Refining a nanobody against a DUF7793 domain-containing protein

The target is a DUF7793 domain-containing protein from a Sphingobacteriaceae bacterium.

Target sequence: MTQNNITETRTASIHIDKNDIVIITMKNCGKVDEYDVLDFNLVLRHLTGGKPVLKLFDGRANWSMDRKAKERAKLENSAHHTLARAVVVSNFIKAALFKYLHELGKKGFPQEFFTDKDEAYKWLLSLKEKPKG

Starting nanobody, numbered sequentially along the chain: QVQLQESGGGLVQPGGSLRLSCAASGSISRFDARGWYRQAPGKQRELVAAILRRGGTIYADSVKGRFTISRDNAKNTVYLQMNSLKPEDTAVYYCTAYDYDTEETYWGQGTQVTVSS

All structures and effects here come from computational prediction, not measurement.

1. When you put tyrosine 98 to methionine, tyrosine 100 to glycine and glutamate 103 to lysine into the binder, predicted affinity falls sharply. In the starting CDR3, Tyr98 rests on the target's Leu42 and hydrogen-bonds to Arg45, while Tyr100 covers target Leu38 and Leu42 and bonds to Asp39. The variant has no reliable pose, plausibly because both rings and their hydroxyls are gone.

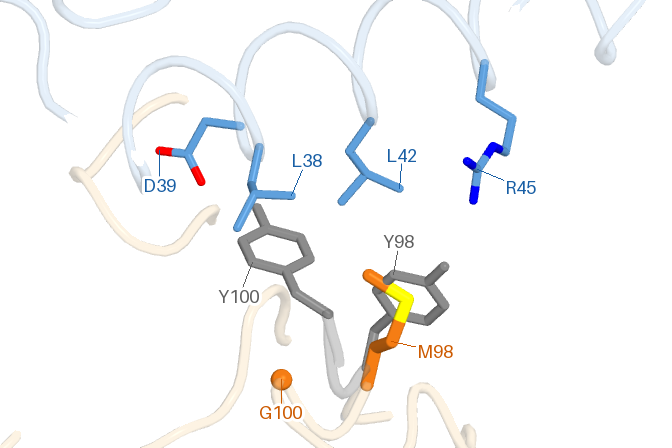
Tyrosine 100 to glycine and tyrosine 98 to methionine, overlaid on the earlier pose by target Leu38, Asp39, Leu42 and Arg45, with old side chains gray, new ones orange and target residues blue. The close-ups each come from a single predicted structure, whose polar contacts are dashed; the text goes by what most predictions agree on, which may be fewer bonds.

2. This mutant takes leucine 52 to phenylalanine and isoleucine 58 to leucine; modelled binding is greatly diminished. Both original CDR2 side chains lie on a target helix, Leu52 against Asp39 and Leu42, and Ile58 against Val43 and His46. The replacements are still hydrophobic, but the complex becomes uncertain, and the old contacts don't say why.

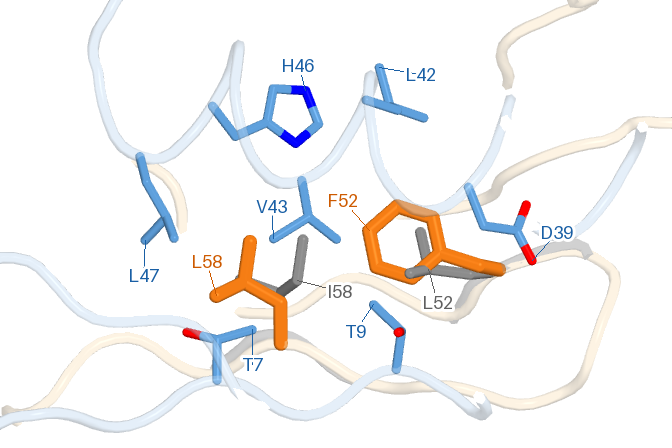
Leucine 52 to phenylalanine and isoleucine 58 to leucine, near target Asp39, Leu42, Val43 and His46.

3. With alanine 33 to glutamate and leucine 52 to phenylalanine, the predicted association seems to hold. In CDR1, Ala33 only grazes target Leu42, whereas Glu33 reaches His46 and hydrogen-bonds to it. Phe52 extends the leucine's coverage to target Val43 and His46. Possibly offsetting this, the binder's Tyr100 loses its hold on Asp39 and Leu42. The starting design remains the running best.

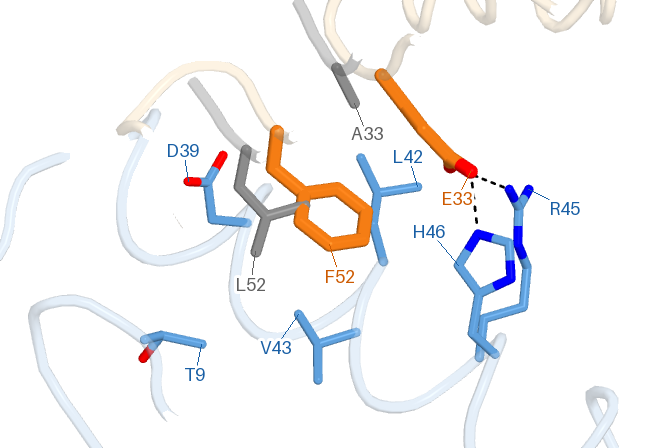
Leucine 52 to phenylalanine and alanine 33 to glutamate, near target Leu42, Val43 and His46.

4. Computed affinity after leucine 52 to phenylalanine, isoleucine 58 to valine and glutamate 103 to alanine stands far below that of the running best. No convincing complex emerges. Valine offers less surface to target Val43 and His46, and Glu33, which accompanied the ring in step 3, is absent. Either could matter.

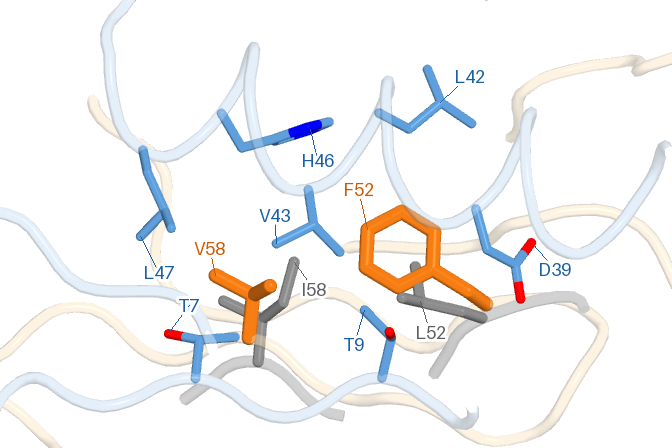
Leucine 52 to phenylalanine and isoleucine 58 to valine, near target Leu42, Val43, His46 and Leu47.

5. When you introduce arginine 53 to leucine, arginine 54 to lysine and tyrosine 100 to methionine, expected affinity drops steeply. The binder's Arg53 normally lies against target Tyr35, and Arg54 forms salt bridges with target Asp33 and Asp36, though close to the positive Arg10. Lysine keeps the charge, yet the pose becomes unreliable. With Tyr100 also gone, the blame can't be divided.

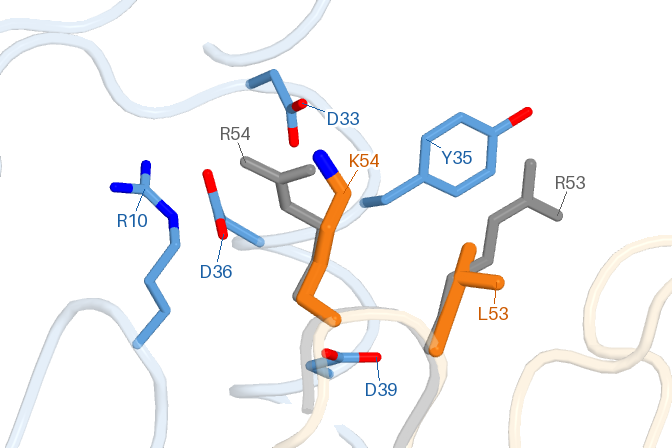
Arginine 54 to lysine and arginine 53 to leucine, overlaid on the earlier pose by target Arg10, Asp33, Tyr35 and Asp36.

6. Here the mutant has phenylalanine 31 to isoleucine, arginine 54 to glycine and glutamate 103 to aspartate; predicted binding is much diminished. Phe31 has no stable contact and Glu103 only brushes target Arg45. Glycine removes the salt bridges and may loosen CDR2, but without a dependable pose that is a guess.

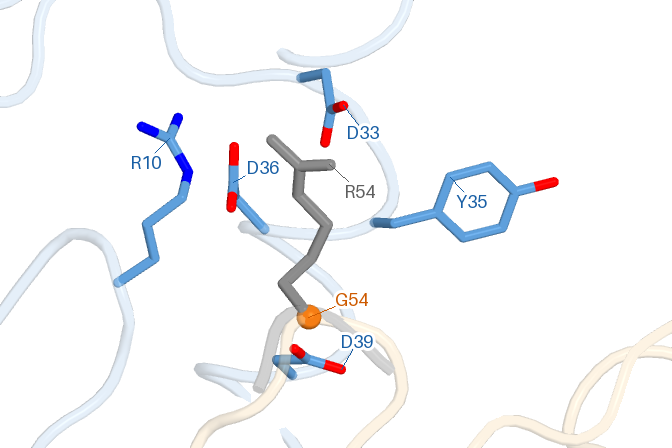
Arginine 54 to glycine, overlaid on the earlier pose by target Arg10, Asp33, Asp36 and Asp39.

7. With arginine 53 to tyrosine, threonine 57 to alanine and aspartate 101 to glutamine, the modelled association seems to deteriorate badly, leaving no clear pose. Thr57 sits at the edge of target Thr7 and Glu8, and Asp101 just reaches Arg72. A stiff ring may fit against target Tyr35 less well than arginine does, though losing the acid near Arg72 could also hurt.

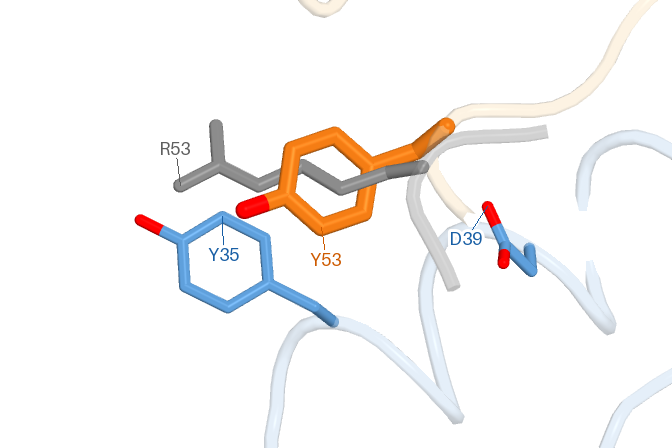
Arginine 53 to tyrosine, near target Tyr35 and Asp39.

8. Predicted affinity after leucine 52 to phenylalanine and threonine 57 to isoleucine stands far below that of the running best. Again the binder can't be placed with confidence. Since Thr57 makes so little contact, suspicion falls on Phe52, which has now fared poorly every time it has been paired with Ala33.

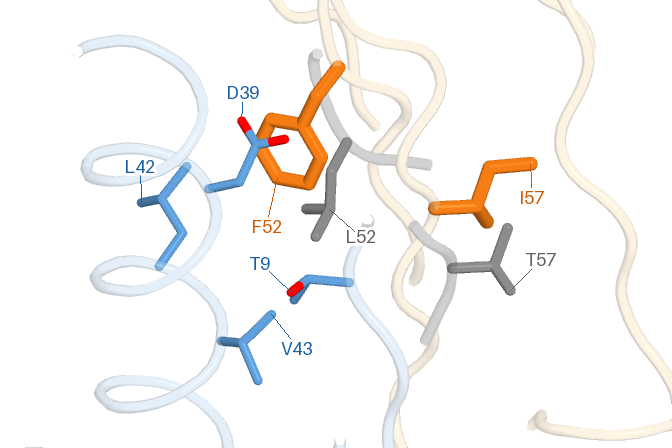
Leucine 52 to phenylalanine and threonine 57 to isoleucine, near target Thr9, Asp39, Leu42 and Val43.

9. When you put alanine 33 to glutamate and glutamate 104 to lysine into the binder, predicted affinity rises. As in step 3, Glu33 leans on target His46 and hydrogen-bonds to it, while Tyr100 lets go of Asp39 and Leu42. Position 104 makes no lasting contact either way. The carboxylate meeting the histidine is the likelier cause, although it isn't tested alone. Both replacements enter the running best.

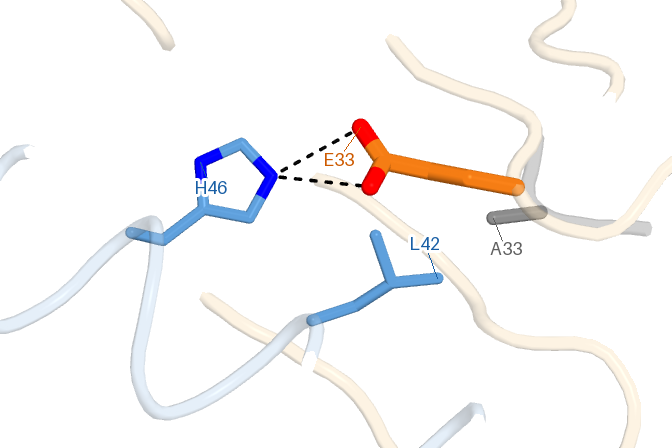
Alanine 33 to glutamate, near target Leu42 and His46.

10. This mutant carries arginine 54 to alanine and threonine 57 to isoleucine; computed binding is enhanced. Ala54 gives up the salt bridges but escapes the like charge of target Arg10, and still touches Tyr35 and Asp39. The backbones of the binder's Gly55 and Gly56 now hydrogen-bond to Asp39, and Tyr100 regains Leu42. Ile57 stays marginal. My reading is that alanine lets the loop settle around Asp39 without the floppiness of glycine. Both replacements are kept.

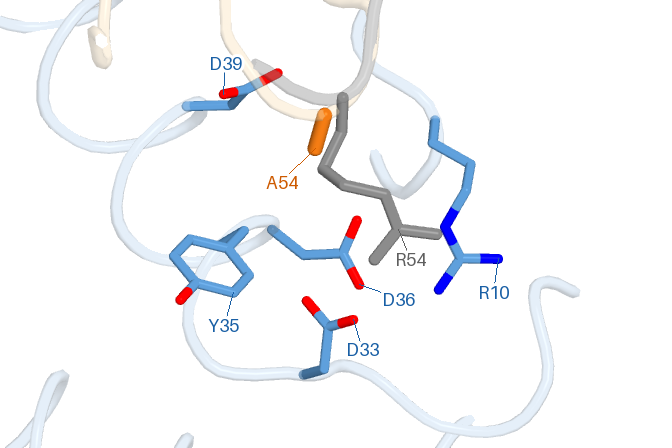
Arginine 54 to alanine, near target Arg10, Asp33, Tyr35, Asp36 and Asp39.

11. With leucine 52 to phenylalanine, isoleucine 58 to leucine and aspartate 99 to isoleucine, the predicted association seems to improve. Phe52 spans target Asp39, Leu42, Val43 and His46. Leu58 keeps Val43 and His46 and adds target Thr7 and Leu47, while position 99 has no consistent contact. The same CDR2 pair did badly in step 2, so context matters: perhaps Glu33 anchors the pose enough for the broader hydrophobic patch to pay off. All three are carried forward.

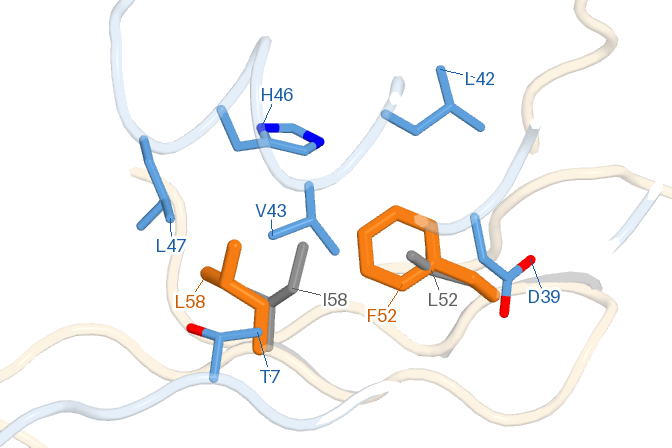
Isoleucine 58 to leucine and leucine 52 to phenylalanine, near target Thr7, Leu42, Val43, His46 and Leu47.

12. Modelled affinity after phenylalanine 52 to tyrosine and glycine 56 to arginine stands far below that of the running best. The new contacts look attractive: Tyr52 hydrogen-bonds to the backbone of target Leu42, and Arg56 bonds to the Glu8 backbone and forms a salt bridge with Asp39. But the binder shifts, and its Arg53 loses both Tyr35 and Asp39. The added bulk probably displaces a loop that already fits.

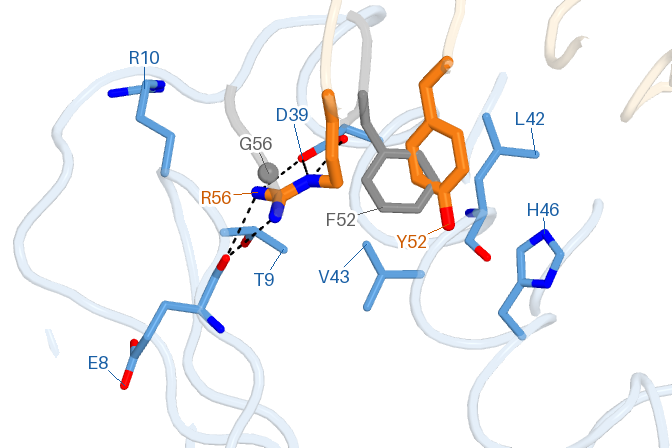
Phenylalanine 52 to tyrosine and glycine 56 to arginine, near target Glu8, Asp39, Leu42 and Val43.

13. When you make glutamate 33 to serine and leucine 58 to isoleucine, expected affinity falls a long way, and the pose is uncertain. Serine is probably too short to bond to target His46, and isoleucine may give up the reach to target Thr7 and Leu47. This fits the idea that Phe52 needs Glu33 beside it.

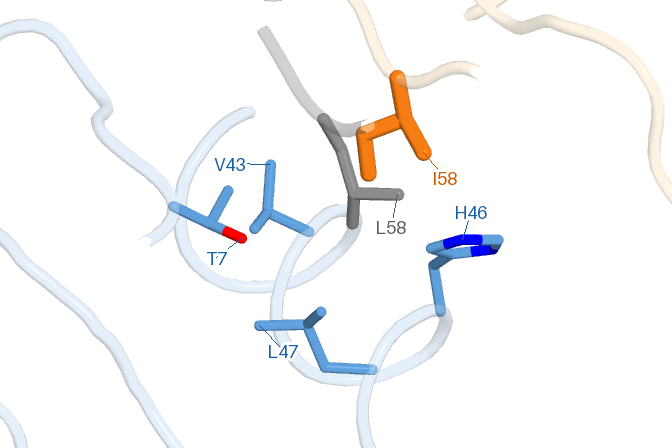
Leucine 58 to isoleucine, near target Thr7, Val43, His46 and Leu47.

14. The mutant now has isoleucine 57 to threonine, tyrosine 98 to tryptophan and tyrosine 100 to phenylalanine; predicted binding is severely diminished, with no trustworthy pose. In the running best, Ile57 pairs backbone to backbone with target Glu8, Tyr98 bonds to Arg45, and Tyr100 bonds to Glu76. Both CDR3 replacements stay aromatic but drop the hydroxyl, suggesting that a ring alone may not be enough.

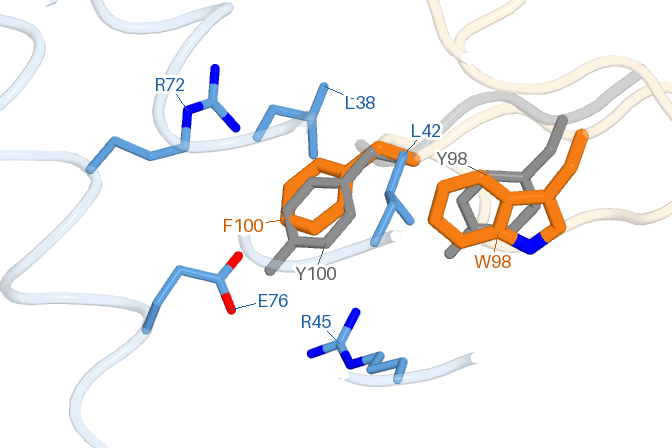
Tyrosine 100 to phenylalanine and tyrosine 98 to tryptophan, near target Leu38, Leu42, Arg45 and Glu76.

15. With glycine 55 to leucine and tyrosine 100 to tryptophan, the computed association seems to deteriorate greatly. Leu55 keeps the backbone bond to target Asp39, and Trp100 keeps the Glu76 bond while spreading onto Asn41 and Arg45. Elsewhere, though, the binder's Ile57 loses Glu8, Leu58 leaves Val43, and Asp32 leaves Leu38. Either larger side chain could be prying those contacts apart.

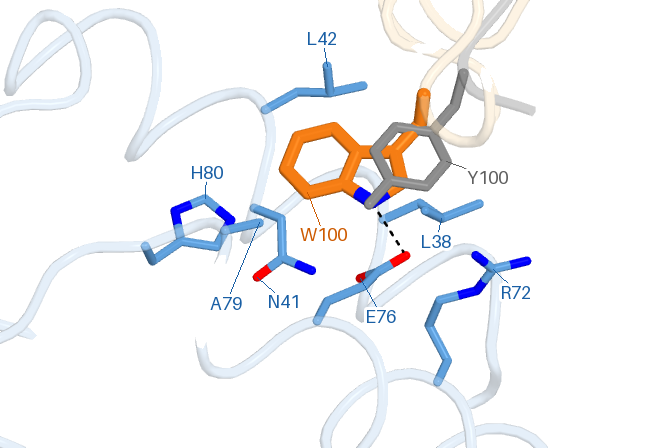
Tyrosine 100 to tryptophan, near target Leu38, Asn41, Leu42 and Glu76.

16. Predicted affinity after glutamate 33 to methionine and phenylalanine 52 to histidine stands far below that of the running best. No reliable pose remains. Methionine has glutamate's length but lacks its carboxylate for target His46, and histidine is a smaller, more polar cover for Leu42 and Val43. Both could contribute.

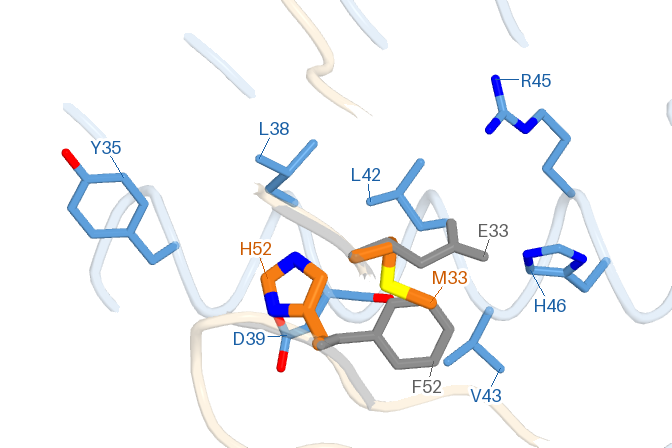
Phenylalanine 52 to histidine and glutamate 33 to methionine, overlaid on the earlier pose by target Leu42, Val43 and His46.

17. When you put in phenylalanine 52 to tryptophan, alanine 54 to arginine and leucine 58 to phenylalanine, modelled affinity falls heavily. Trp52 reaches target Thr7, but Phe58 loses Val43 and His46, perhaps crowded out. Arg54 recovers its salt bridges along with its closeness to target Arg10, and the binder's Gly55 and Gly56 release Asp39. That mirrors step 10, suggesting that these backbone bonds outweigh the salt bridges.

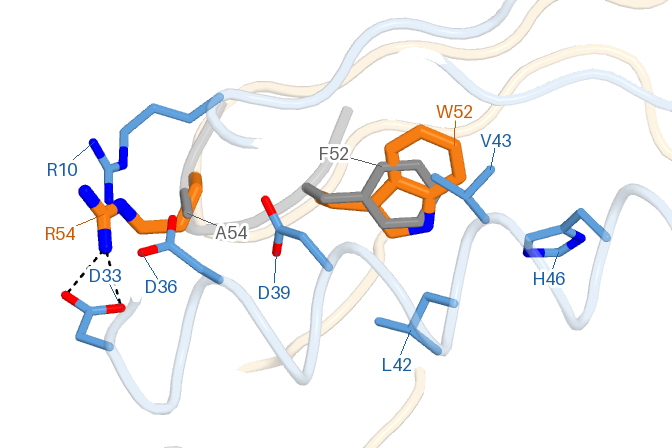
Alanine 54 to arginine and phenylalanine 52 to tryptophan, near target Arg10, Asp36, Asp39 and Val43.

The overall best is the design from step 11, with a confidently modelled interface and predicted binding far better than the start's. It carries Glu33, Phe52, Ala54, Ile57, Leu58, Ile99 and Lys104.

Final sequence: QVQLQESGGGLVQPGGSLRLSCAASGSISRFDERGWYRQAPGKQRELVAAIFRAGGILYADSVKGRFTISRDNAKNTVYLQMNSLKPEDTAVYYCTAYIYDTEKTYWGQGTQVTVSS

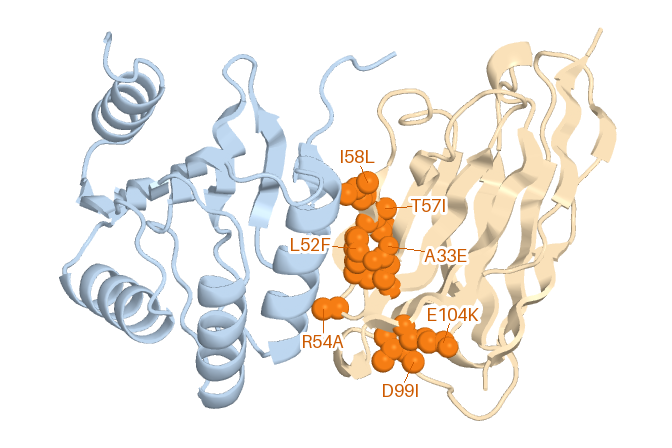
The final complex, with the target pale blue, the binder pale orange and side chains that differ from the start as orange spheres.

The predictions favor a binder built around the target helix from Tyr35 to Leu47. Target His46 suits glutamate at binder position 33, and the surface around Leu42, Val43 and Leu47 suits Phe52 and Leu58 when that glutamate is present. Target Asp39 is best met by the backbone of binder residues 53 to 56, with Arg53 against Tyr35, alanine at 54 and glycines at 55 and 56.

In CDR3, the predictions favor tyrosines at 98 and 100, which cover target Leu38 and Leu42 and bond to Arg45 and Glu76, plus Asp101 opposite Arg72. At the edge, the Ile57 backbone pairs with target Glu8, and framework Asp61 and Lys64 hold Asn5.

They disfavor a positive charge near target Arg10, extra bulk in the CDR2 turn, oversized rings at 52, 58 or 100, and loss of the tyrosine hydroxyls. Since every step combines replacements, each of these preferences is an inference.